Substitutions in a nanobody designed against antitoxin HicB

The target is antitoxin HicB from the Terrabacteria group: MNRSLTVTATRWSGGWELELDDDHHTQVTHLDRARQQVVDYLDTVDETTDHSSWEIDIVPEVDSLAQVRAAKETAARAKALQEEAATAWREAALALRAEGLSVSDTAAIMGISRGRVSQLTATG

The starting nanobody, numbered sequentially along its chain, is: QLQLVESGGGLVQAGGSLRLSCTASGSFHLAGWFRQGPGKEREFVAVIFSKNGSTYYVDSVKGRFTISRDNAKNTLYLQMNSLKSEDTAVYYCAARISRYDPPEYWGKGTRVTVSS

Modelled complex:
């Protein structure tokens, strides 16, 4: 069972201080090295455990973090809506075809191309 | 306010050793060494956390330099072994009193010259 850990990264002139908890801190010069540094640090503190498989989440404390989080949430919602729309288009095309409508009539009703109807109704 | 005073710089032959000290006017959360070589930007060298003694080094000094501290004396050390001409620089001590304290405190620096 893989352990999960959230690490707060705080910026200073030496790079980024990494806080695991009140008693455990380490550092990197650049964030892309942060996950490996946390693994190496934990391996030093607890030599009996291999921490390389842990899910380590590095959270930078930056002024624009709320804005970054909002942008990520918006992107995730957009992706989910695109997946829902693809499913809805497929279901609509299949339903019209099941009523006996031609590919051409199905396309006309849905307002899409005949090729698109064929794609939506193709089996995987 | 934290004051930092470096000492121990000097002239040393390549392959030699030198130990730098940095005495702080009070306790610190973390402290480290930076250096600025001729015509270069200041760069990070090493850091130590006061509470747990955890350390981190830039790759170019790993295995040659050792950072340590004496919390009772509020003093930071840098043991520099196997010195190279590339290590020639002014070495600065820097510290932070707490994780969330925006001010970083800096010493005036101590010069290390490594001759061939």
């Amino acid at each position: 069972m893989n352990r999960s850990l959230t690490v707060t990264a705080t910026r200073w002139s030496g790079g980024w201080e990494l806080e695991l908890d009140d008693d455990h801190h380490t550092q990197v010069t650049h964030l892309d090295r942060a996950r490996q540094q946390v693994v190496d640090y934990l391996d030093t503190v607890d030599e009996t455990t291999d921490h390389s498989s842990w899910e380590i989440d590095i959270v930078p404390e930056v002024d624009s973090l709320a804005q970054v989080r909002a942008a990520k949430e918006t992107a995730a919602r957009a992706k989910a809506l695109q997946e829902e729309a693809a499913t809805a288009w497929r279901e609509a095309a299949l339903a019209l075809r099941a009523e006996g409508l031609s590919v051409s009539d199905t396309a006309a009703i849905m307002g899409i191309s005949r090729g698109r109807v064929s794609q939506l109704t193709a089996t995987g | 306010q934290l004051q930092l005073v470096e000492s121990g710089g000097g002239l040393v032959q390549a392959g030699g050793s030198l130990r730098l000290s940095c005495t702080a006017s009070g306790s610190f959360h973390l402290a480290g060494w930076f250096r600025q070589g001729p015509g270069k930007e200041r760069e990070f060298v090493a850091v130590i956390f006061s509470k747990n003694g955890s350390t981190y080094y830039v790759d170019s000094v790993k295995g040659r330099f050792t950072i340590s501290r004496d919390n009772a004396k509020n003093t930071l050390y840098l043991q520099m072994n196997s010195l190279k001409s590339e290590d020639t620089a002014v070495y600065y001590c820097a510290a932070r009193i707490s994780r969330y304290d925006p001010p970083e405190y800096w010493g005036k620096g101590t010069r290390v010259t490594v001759s061939s």

All structures and binding effects described here are computed, and none has been measured.

Trial 1 makes H29F in the starting design, our initial parent. Binder H29 hydrogen bonds to target E17 and rests against both E17 and H25. The substitution is predicted to be harmless, with no gain, so the parent stays. F29 keeps the packing but loses the hydrogen bond. Elsewhere, binder R96 loses its salt bridge to target E17, while binder R99 gains a hydrogen bond to target T8. Neither lost bond appears essential.

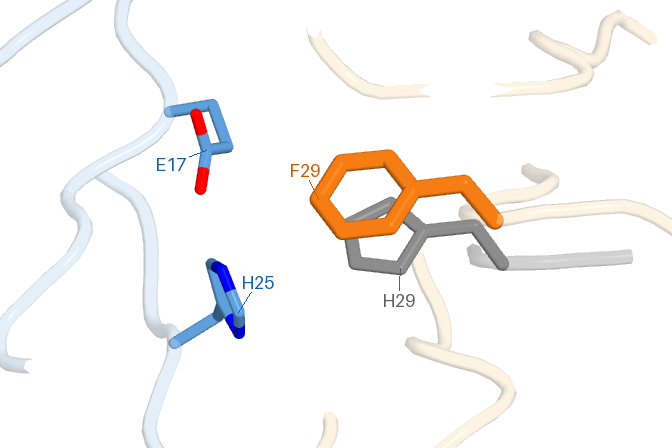
H29F beside target E17 and H25, with the old side chain gray, the new one orange and target residues blue. These views use one predicted model apiece and draw its polar contacts as dashes; the text goes by what most predictions agree on, which may be fewer bonds.

Trial 2 tries I97V, at a position with no lasting target contact. Predicted binding is about the same, and the parent is retained. V97 makes no lasting contact either, so the missing methyl group probably matters little.

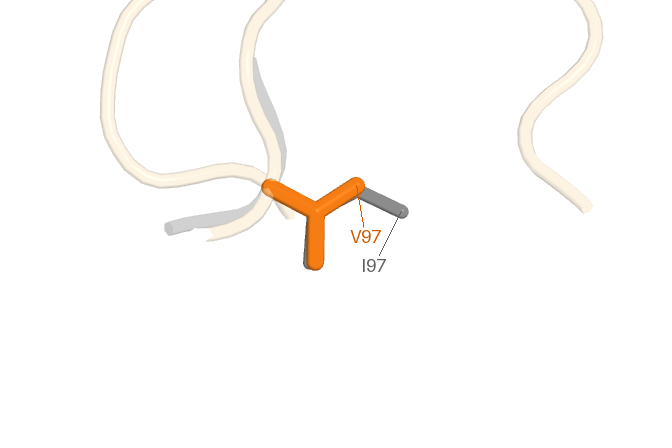
I97V, with no target residue near enough to draw.

Trial 3 combines L30T, S54G, Y56H and R99K. In the parent, L30 touches target W12 and E17, S54 hydrogen bonds to the target H25 backbone, and Y56 lies against target Q27, V28 and Q37. Binder R99 hydrogen bonds to target T10 and forms salt bridges with E17 and E19. The set is expected to reduce affinity and is dropped. No reliable bound arrangement emerges. Weakening several contacts together could explain this, but no single substitution can be blamed.

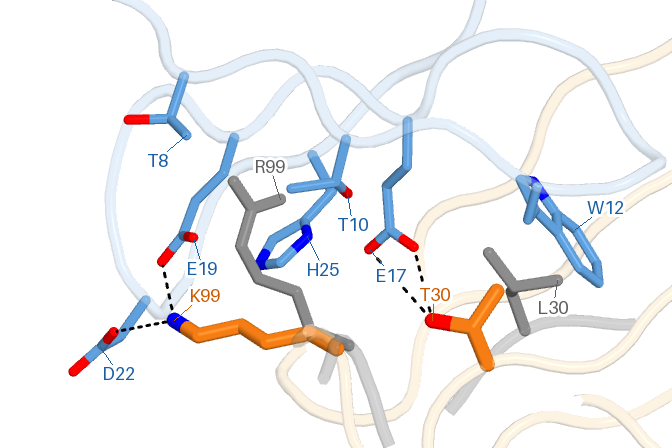
R99K and L30T with target T8, T10, W12, E17, E19, D22 and H25.

Trial 4 makes R99H, replacing the arginine that reaches target T10, E17 and E19. The change is predicted to be harmless but is not adopted. H99 hydrogen bonds to target T10 and E17 and sits against both glutamates, which suggests that this position can do without salt bridges.

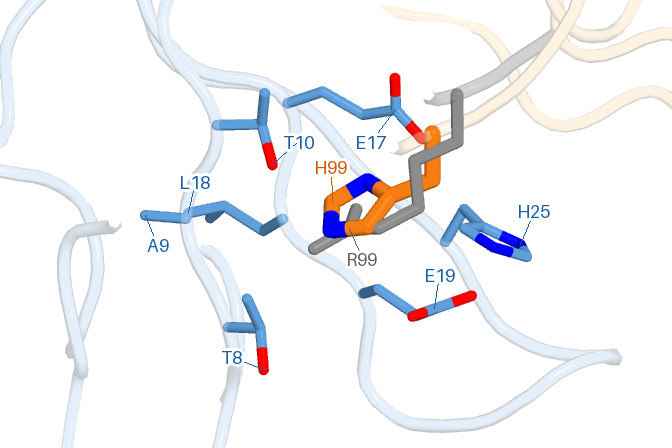
R99H among target residues including T10, E17 and E19.

Trial 5 brings together L30I, F49N, R96G and E104D. Binder L30 and R96 both contact target W12 and E17, and binder F49 covers target E17, H25, T26 and Q27. Binder E104 touches target W12 and hydrogen bonds to the side chain and backbone of target S13. The combination is predicted to diminish binding sharply and is discarded. The model cannot place this variant with confidence, plausibly because three of the new side chains are shorter and offer less surface and reach.

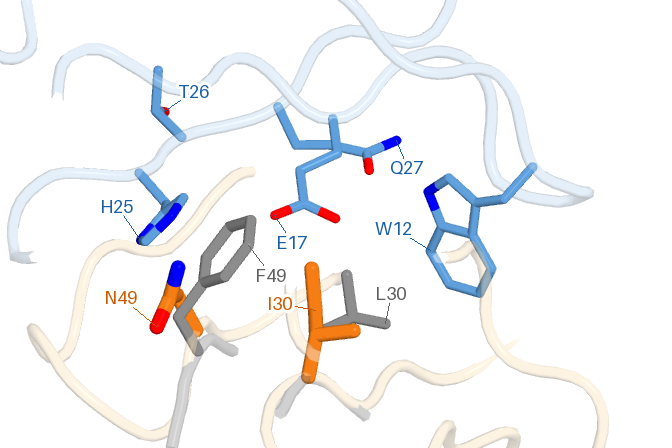
F49N and L30I, laid onto the parent's pose, with target W12, E17, H25, T26 and Q27.

Trial 6 pairs L30R with R99N. The leucine touches target W12 and E17, and the arginine bonds to target T10, E17 and E19. A large loss of affinity is expected, so the parent stands. The complex is too uncertain to give new contacts. Since position 99 accepts histidine, suspicion leans toward the long, charged R30 beside target W12, though asparagine may also be too short at 99.

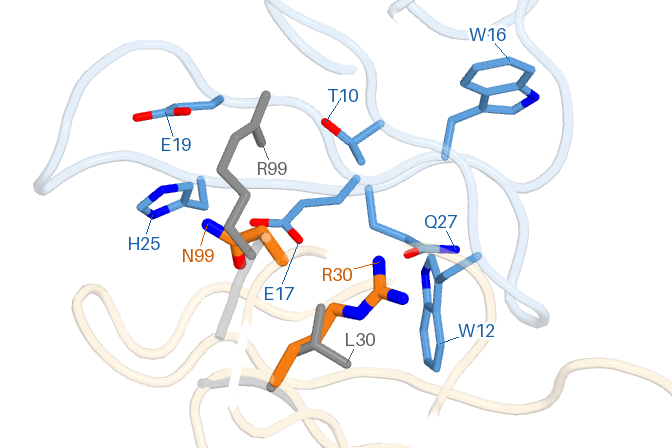
R99N and L30R, overlaid on the parent's pose, near target T10, W12, E17 and E19.

Trial 7 changes one residue, R96Y. The arginine lies against target W12 and pairs with E17. This is predicted to be very harmful and is not kept. No dependable binding pose remains. Trial 1 loses the same salt bridge at no evident cost, so the likelier problem is that a rigid ring cannot fit against the tryptophan as the flexible arginine does.

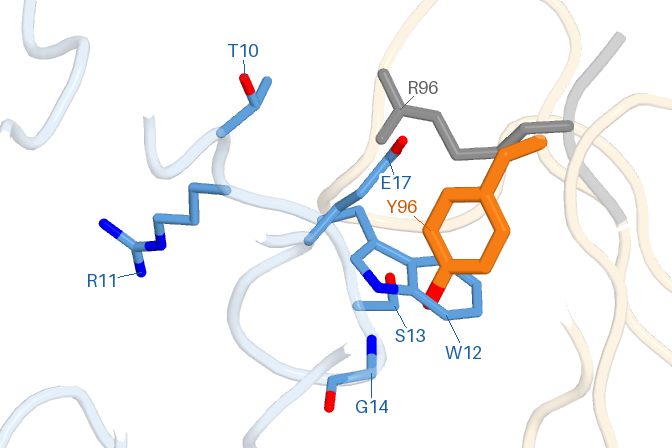
R96Y, placed on the parent's pose, with target T10, R11, W12, S13, G14 and E17.

Trial 8 makes L30V, F49L, Y56V and E104L. On the target, the old residues respectively touch W12 and E17; E17 and H25 through Q27; Q27, V28 and Q37; and W12 and S13. Together the substitutions are expected to reduce affinity greatly, and they are dropped. The variant's placement is unresolved. Removing two aromatic rings and the hydrogen bonds to target S13 may take away too much support.

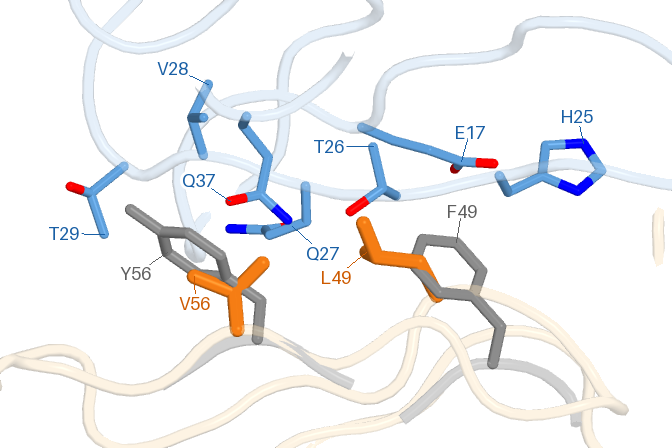
Y56V and F49L, laid onto the parent's pose, near target E17, H25, Q27, V28 and Q37.

Trial 9 tests T55Q with E104N. Binder T55 has no persistent target contact, whereas binder E104 touches target W12 and hydrogen bonds to S13. The pair is predicted to be strongly harmful, leaving the parent in place. No trustworthy pose results. E104N is the likelier cause, since asparagine lacks glutamate's reach and charge, but it is not tested alone.

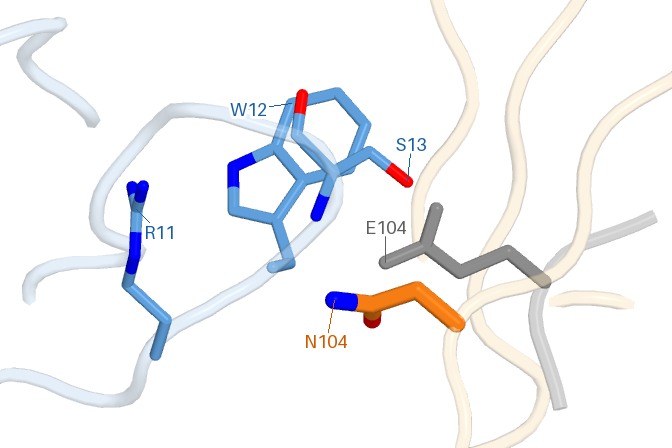
E104N with target R11, W12 and S13.

Trial 10 combines K51E, Y56R, R99Y and Y100F. In the parent, K51 forms a salt bridge with target D23, Y56 covers target Q27, V28 and Q37, R99 bonds to target T10, E17 and E19, and Y100 grazes target E19. Predicted binding falls steeply, and the set is rejected. The model settles on no clear complex. Repulsion between binder E51 and target D23 is one possible cause, and loss of the ring at binder position 56 is another.

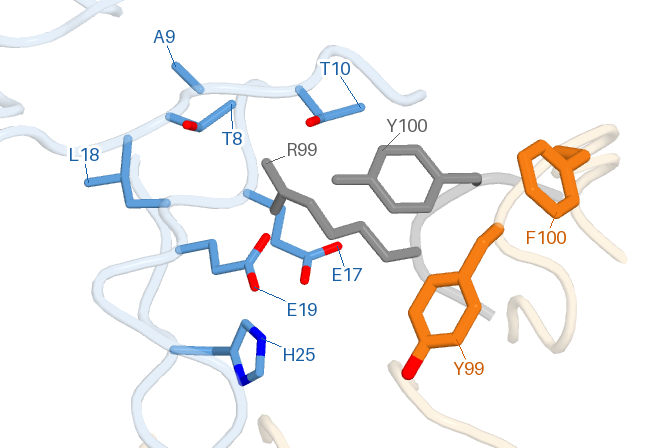
R99Y and Y100F, overlaid on the parent's pose, near target T10, E17 and E19.

Trial 11 makes Y100N, where the tyrosine only brushes target E19. The effect is predicted to be neutral, and the parent is unchanged. N100 holds no steady contact, so the ring probably contributes little.

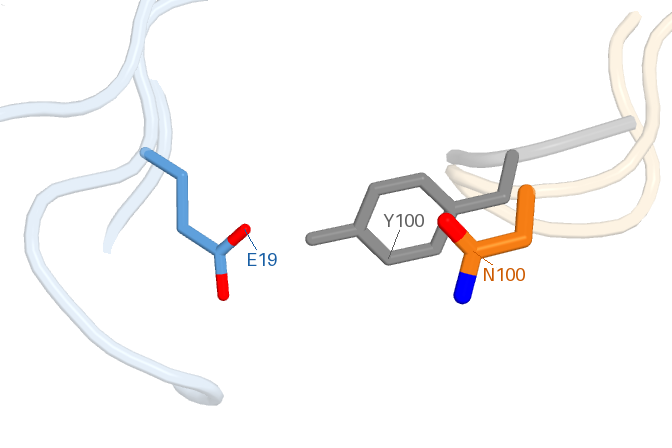
Y100N beside target E19.

Trial 12 isolates L30V, shortening the side chain that meets target W12 and E17. It is predicted to be harmless, though it is not carried forward. V30 still touches target W12 but no longer reaches E17. A smaller hydrophobic residue seems sufficient, so L30V alone is unlikely to explain trial 8.

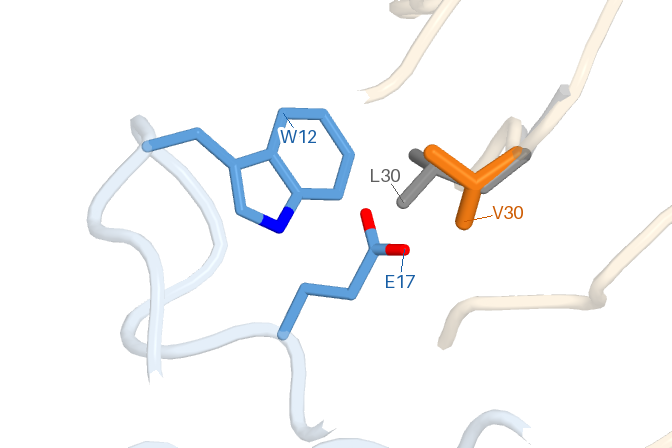
L30V with target W12 and E17.

Trial 13 joins S54I and R96E. The serine hydrogen bonds to the target H25 backbone, and the arginine contacts target W12 and E17. The pair is expected to reduce affinity severely and is discarded. There is no reliable structure to inspect. Isoleucine's side chain cannot hydrogen bond, and glutamate would bring negative charge near target E17, so either could contribute.

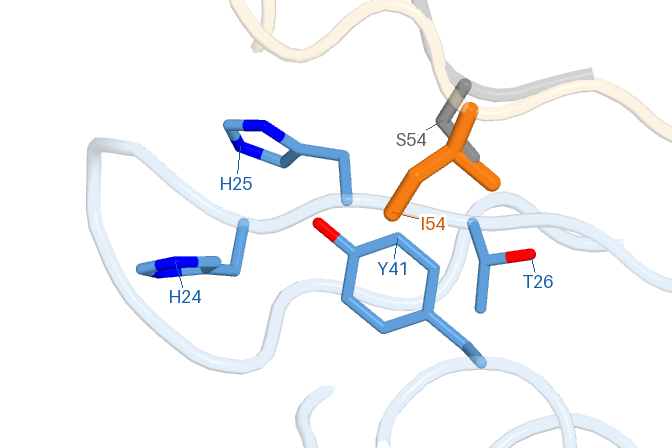
S54I, placed on the parent's pose, with target H24, H25, T26 and Y41.

Trial 14 makes F49W, changing the ring that covers target E17, H25, T26 and Q27. This is predicted to boost binding, and the variant becomes the parent. W49 keeps that packing and adds a hydrogen bond to target E17. Binder S54 switches its hydrogen bond from the target H25 backbone to Y41, while binder F44 and V47 lose touch with target T29 and Q27, respectively. The gain probably comes from the indole, which offers both a broader face and an NH donor for the carboxylate.

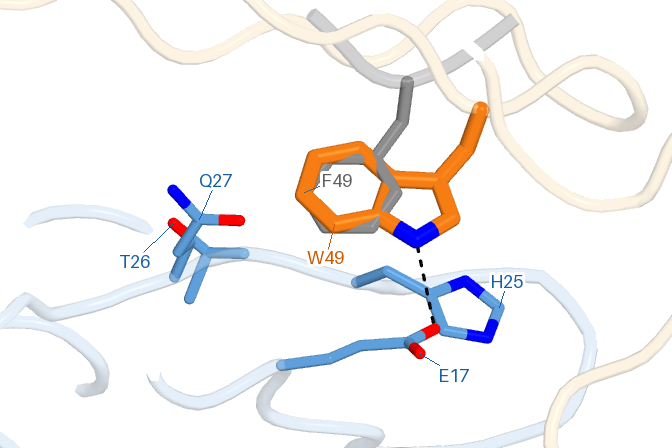
F49W with target E17, H25, T26 and Q27.

Trial 15 introduces N52D and Y100R. Binder N52 hydrogen bonds to the target D23 backbone, and binder Y100 skims target E19 and E61. The pair is expected to enhance affinity, and both substitutions enter the parent. D52 rests against target D23 and hydrogen bonds to the H24 and H25 backbones and the H25 side chain, while binder R100 makes no lasting contact. Binder R96 gains a hydrogen bond to the target R11 backbone, and binder W49 loses contact with target Q27. Aspartate accepts hydrogen bonds well from backbone NH groups, a plausible explanation, although the two substitutions are not separated.

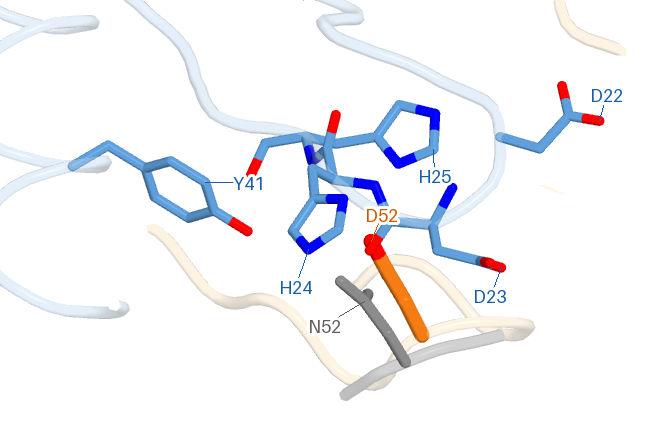
N52D with target D22, D23, H24, H25 and Y41.

Trial 16 makes W49F and S54Y. The tryptophan hydrogen bonds to target E17 and lies over E17, H25 and T26, and the serine hydrogen bonds to target Y41. The pair is predicted to diminish binding greatly and is dropped. F49 keeps the packing without the hydrogen bond. Y54 hydrogen bonds to target T26 and Q37 and presses against T26 and Y41. Binder V47 and R96 regain contacts with target Q27 and E17, respectively, but binder D52 loses its packing against target D23 and its backbone bonds. The bulky tyrosine may displace its own loop, adding to the cost of losing the indole.

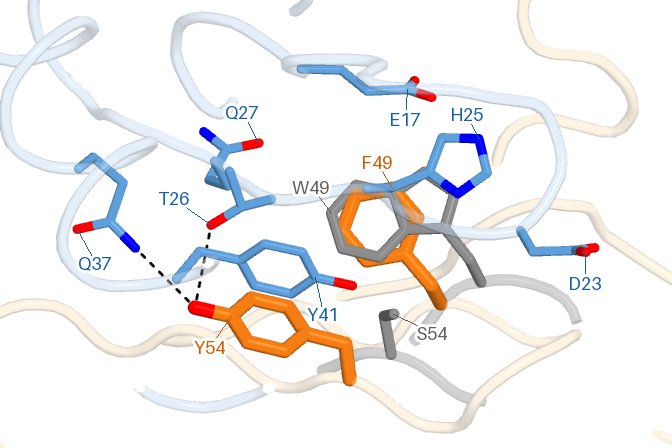
W49F and S54Y with target E17, D23, H25, T26, Q27, Q37 and Y41.

Trial 17 combines S50D, S54N, R99M and P103R. Binder S50 and P103 have no stable target contacts, and binder S54 bonds to target Y41. In this parent, R99 touches target T8, E17 and E19, hydrogen bonds to T10, and forms salt bridges with E19 and E61. The set is predicted to be helpful, and all four join the parent. N54 hydrogen bonds to the target H25 backbone and leans on Y41, while binder M99 simply lies against target E17 and E19. Binder D50 and R103 make no steady contact. Binder W49 regains target Q27, and binder R96 trades its bond to target R11 for the E17 salt bridge. A better fit around position 54 may outweigh the bonds lost at 99, but the contacts do not settle the credit.

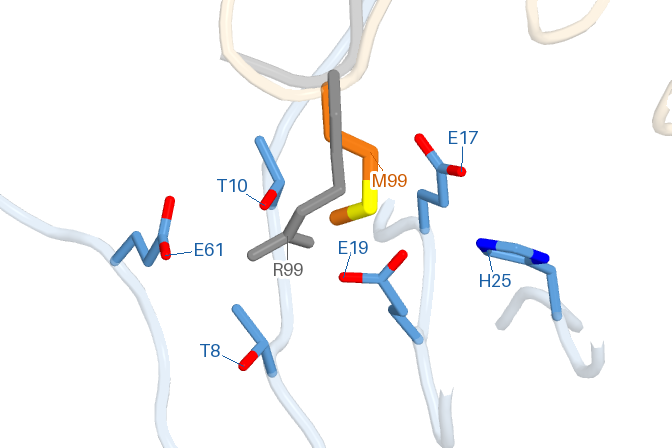
R99M with target T8, T10, E17, E19, H25 and E61.

Trial 18 makes W49F, D50E, N54Y and M99R. In the parent, W49 bonds to target E17 and covers H25 through Q27, N54 meets target H25 and Y41, M99 touches target E17 and E19, and D50 has no regular partner. Affinity is expected to drop sharply, so the parent is kept. F49 loses the target E17 hydrogen bond and Q27 contact, and binder Y54 again bonds to target T26 and Q37. Binder R99 forms a salt bridge with target E19, while binder E50 has no steady partner. Among other shifts, binder D52 loses its hold on target D23 and the H24 backbone. The resemblance to trial 16 points toward W49F and N54Y without distinguishing them.

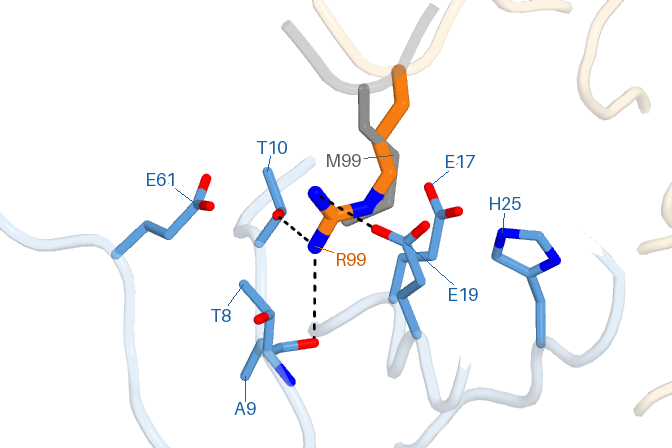
M99R among target residues including T10, E17, E19 and E61.

The best design is that of trial 17, carrying F49W, S50D, N52D, S54N, R99M, Y100R and P103R. It is predicted to bind far better than the start, with moderate confidence in the modelled interface. Its sequence is: QLQLVESGGGLVQAGGSLRLSCTASGSFHLAGWFRQGPGKEREFVAVIWDKDGNTYYVDSVKGRFTISRDNAKNTLYLQMNSLKSEDTAVYYCAARISMRDPREYWGKGTRVTVSS

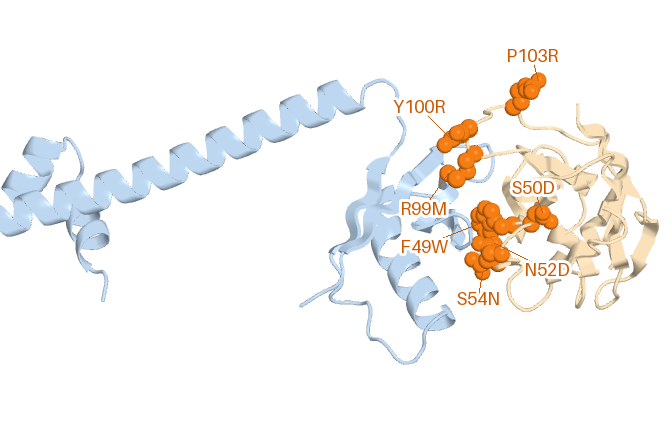
The whole final complex, with the target pale blue, the binder pale orange and side chains that differ from the start as orange spheres.

Against this target, the predictions favor a binder that holds two neighboring patches. At the target loop of W12 to G14, they favor hydrophobic packing from binder L30, F34, F44, V47 and W106, together with arginine at 96 and glutamate at 104. Valine also serves at 30. Along target E17 and D23 to Q27, they favor tryptophan at binder position 49, the one gain traced to a single substitution. The best design supports it with K51 opposite target D23, small polar residues at 52 and 54 that bond to the target backbone, and an aromatic Y56 over target Q27 and Q37. Binder positions 29, 97, 99 and 100 tolerate some change, and 99 needs no positive charge despite facing glutamates.

The predictions disfavor tyrosine at binder position 96, and every other variant that replaces R96 also fares poorly. The same holds for variants that replace E104 or Y56, reverse the charge at 51, shrink the side chain at 49 or put a bulky one at 54, although those warnings rest mainly on combined substitutions.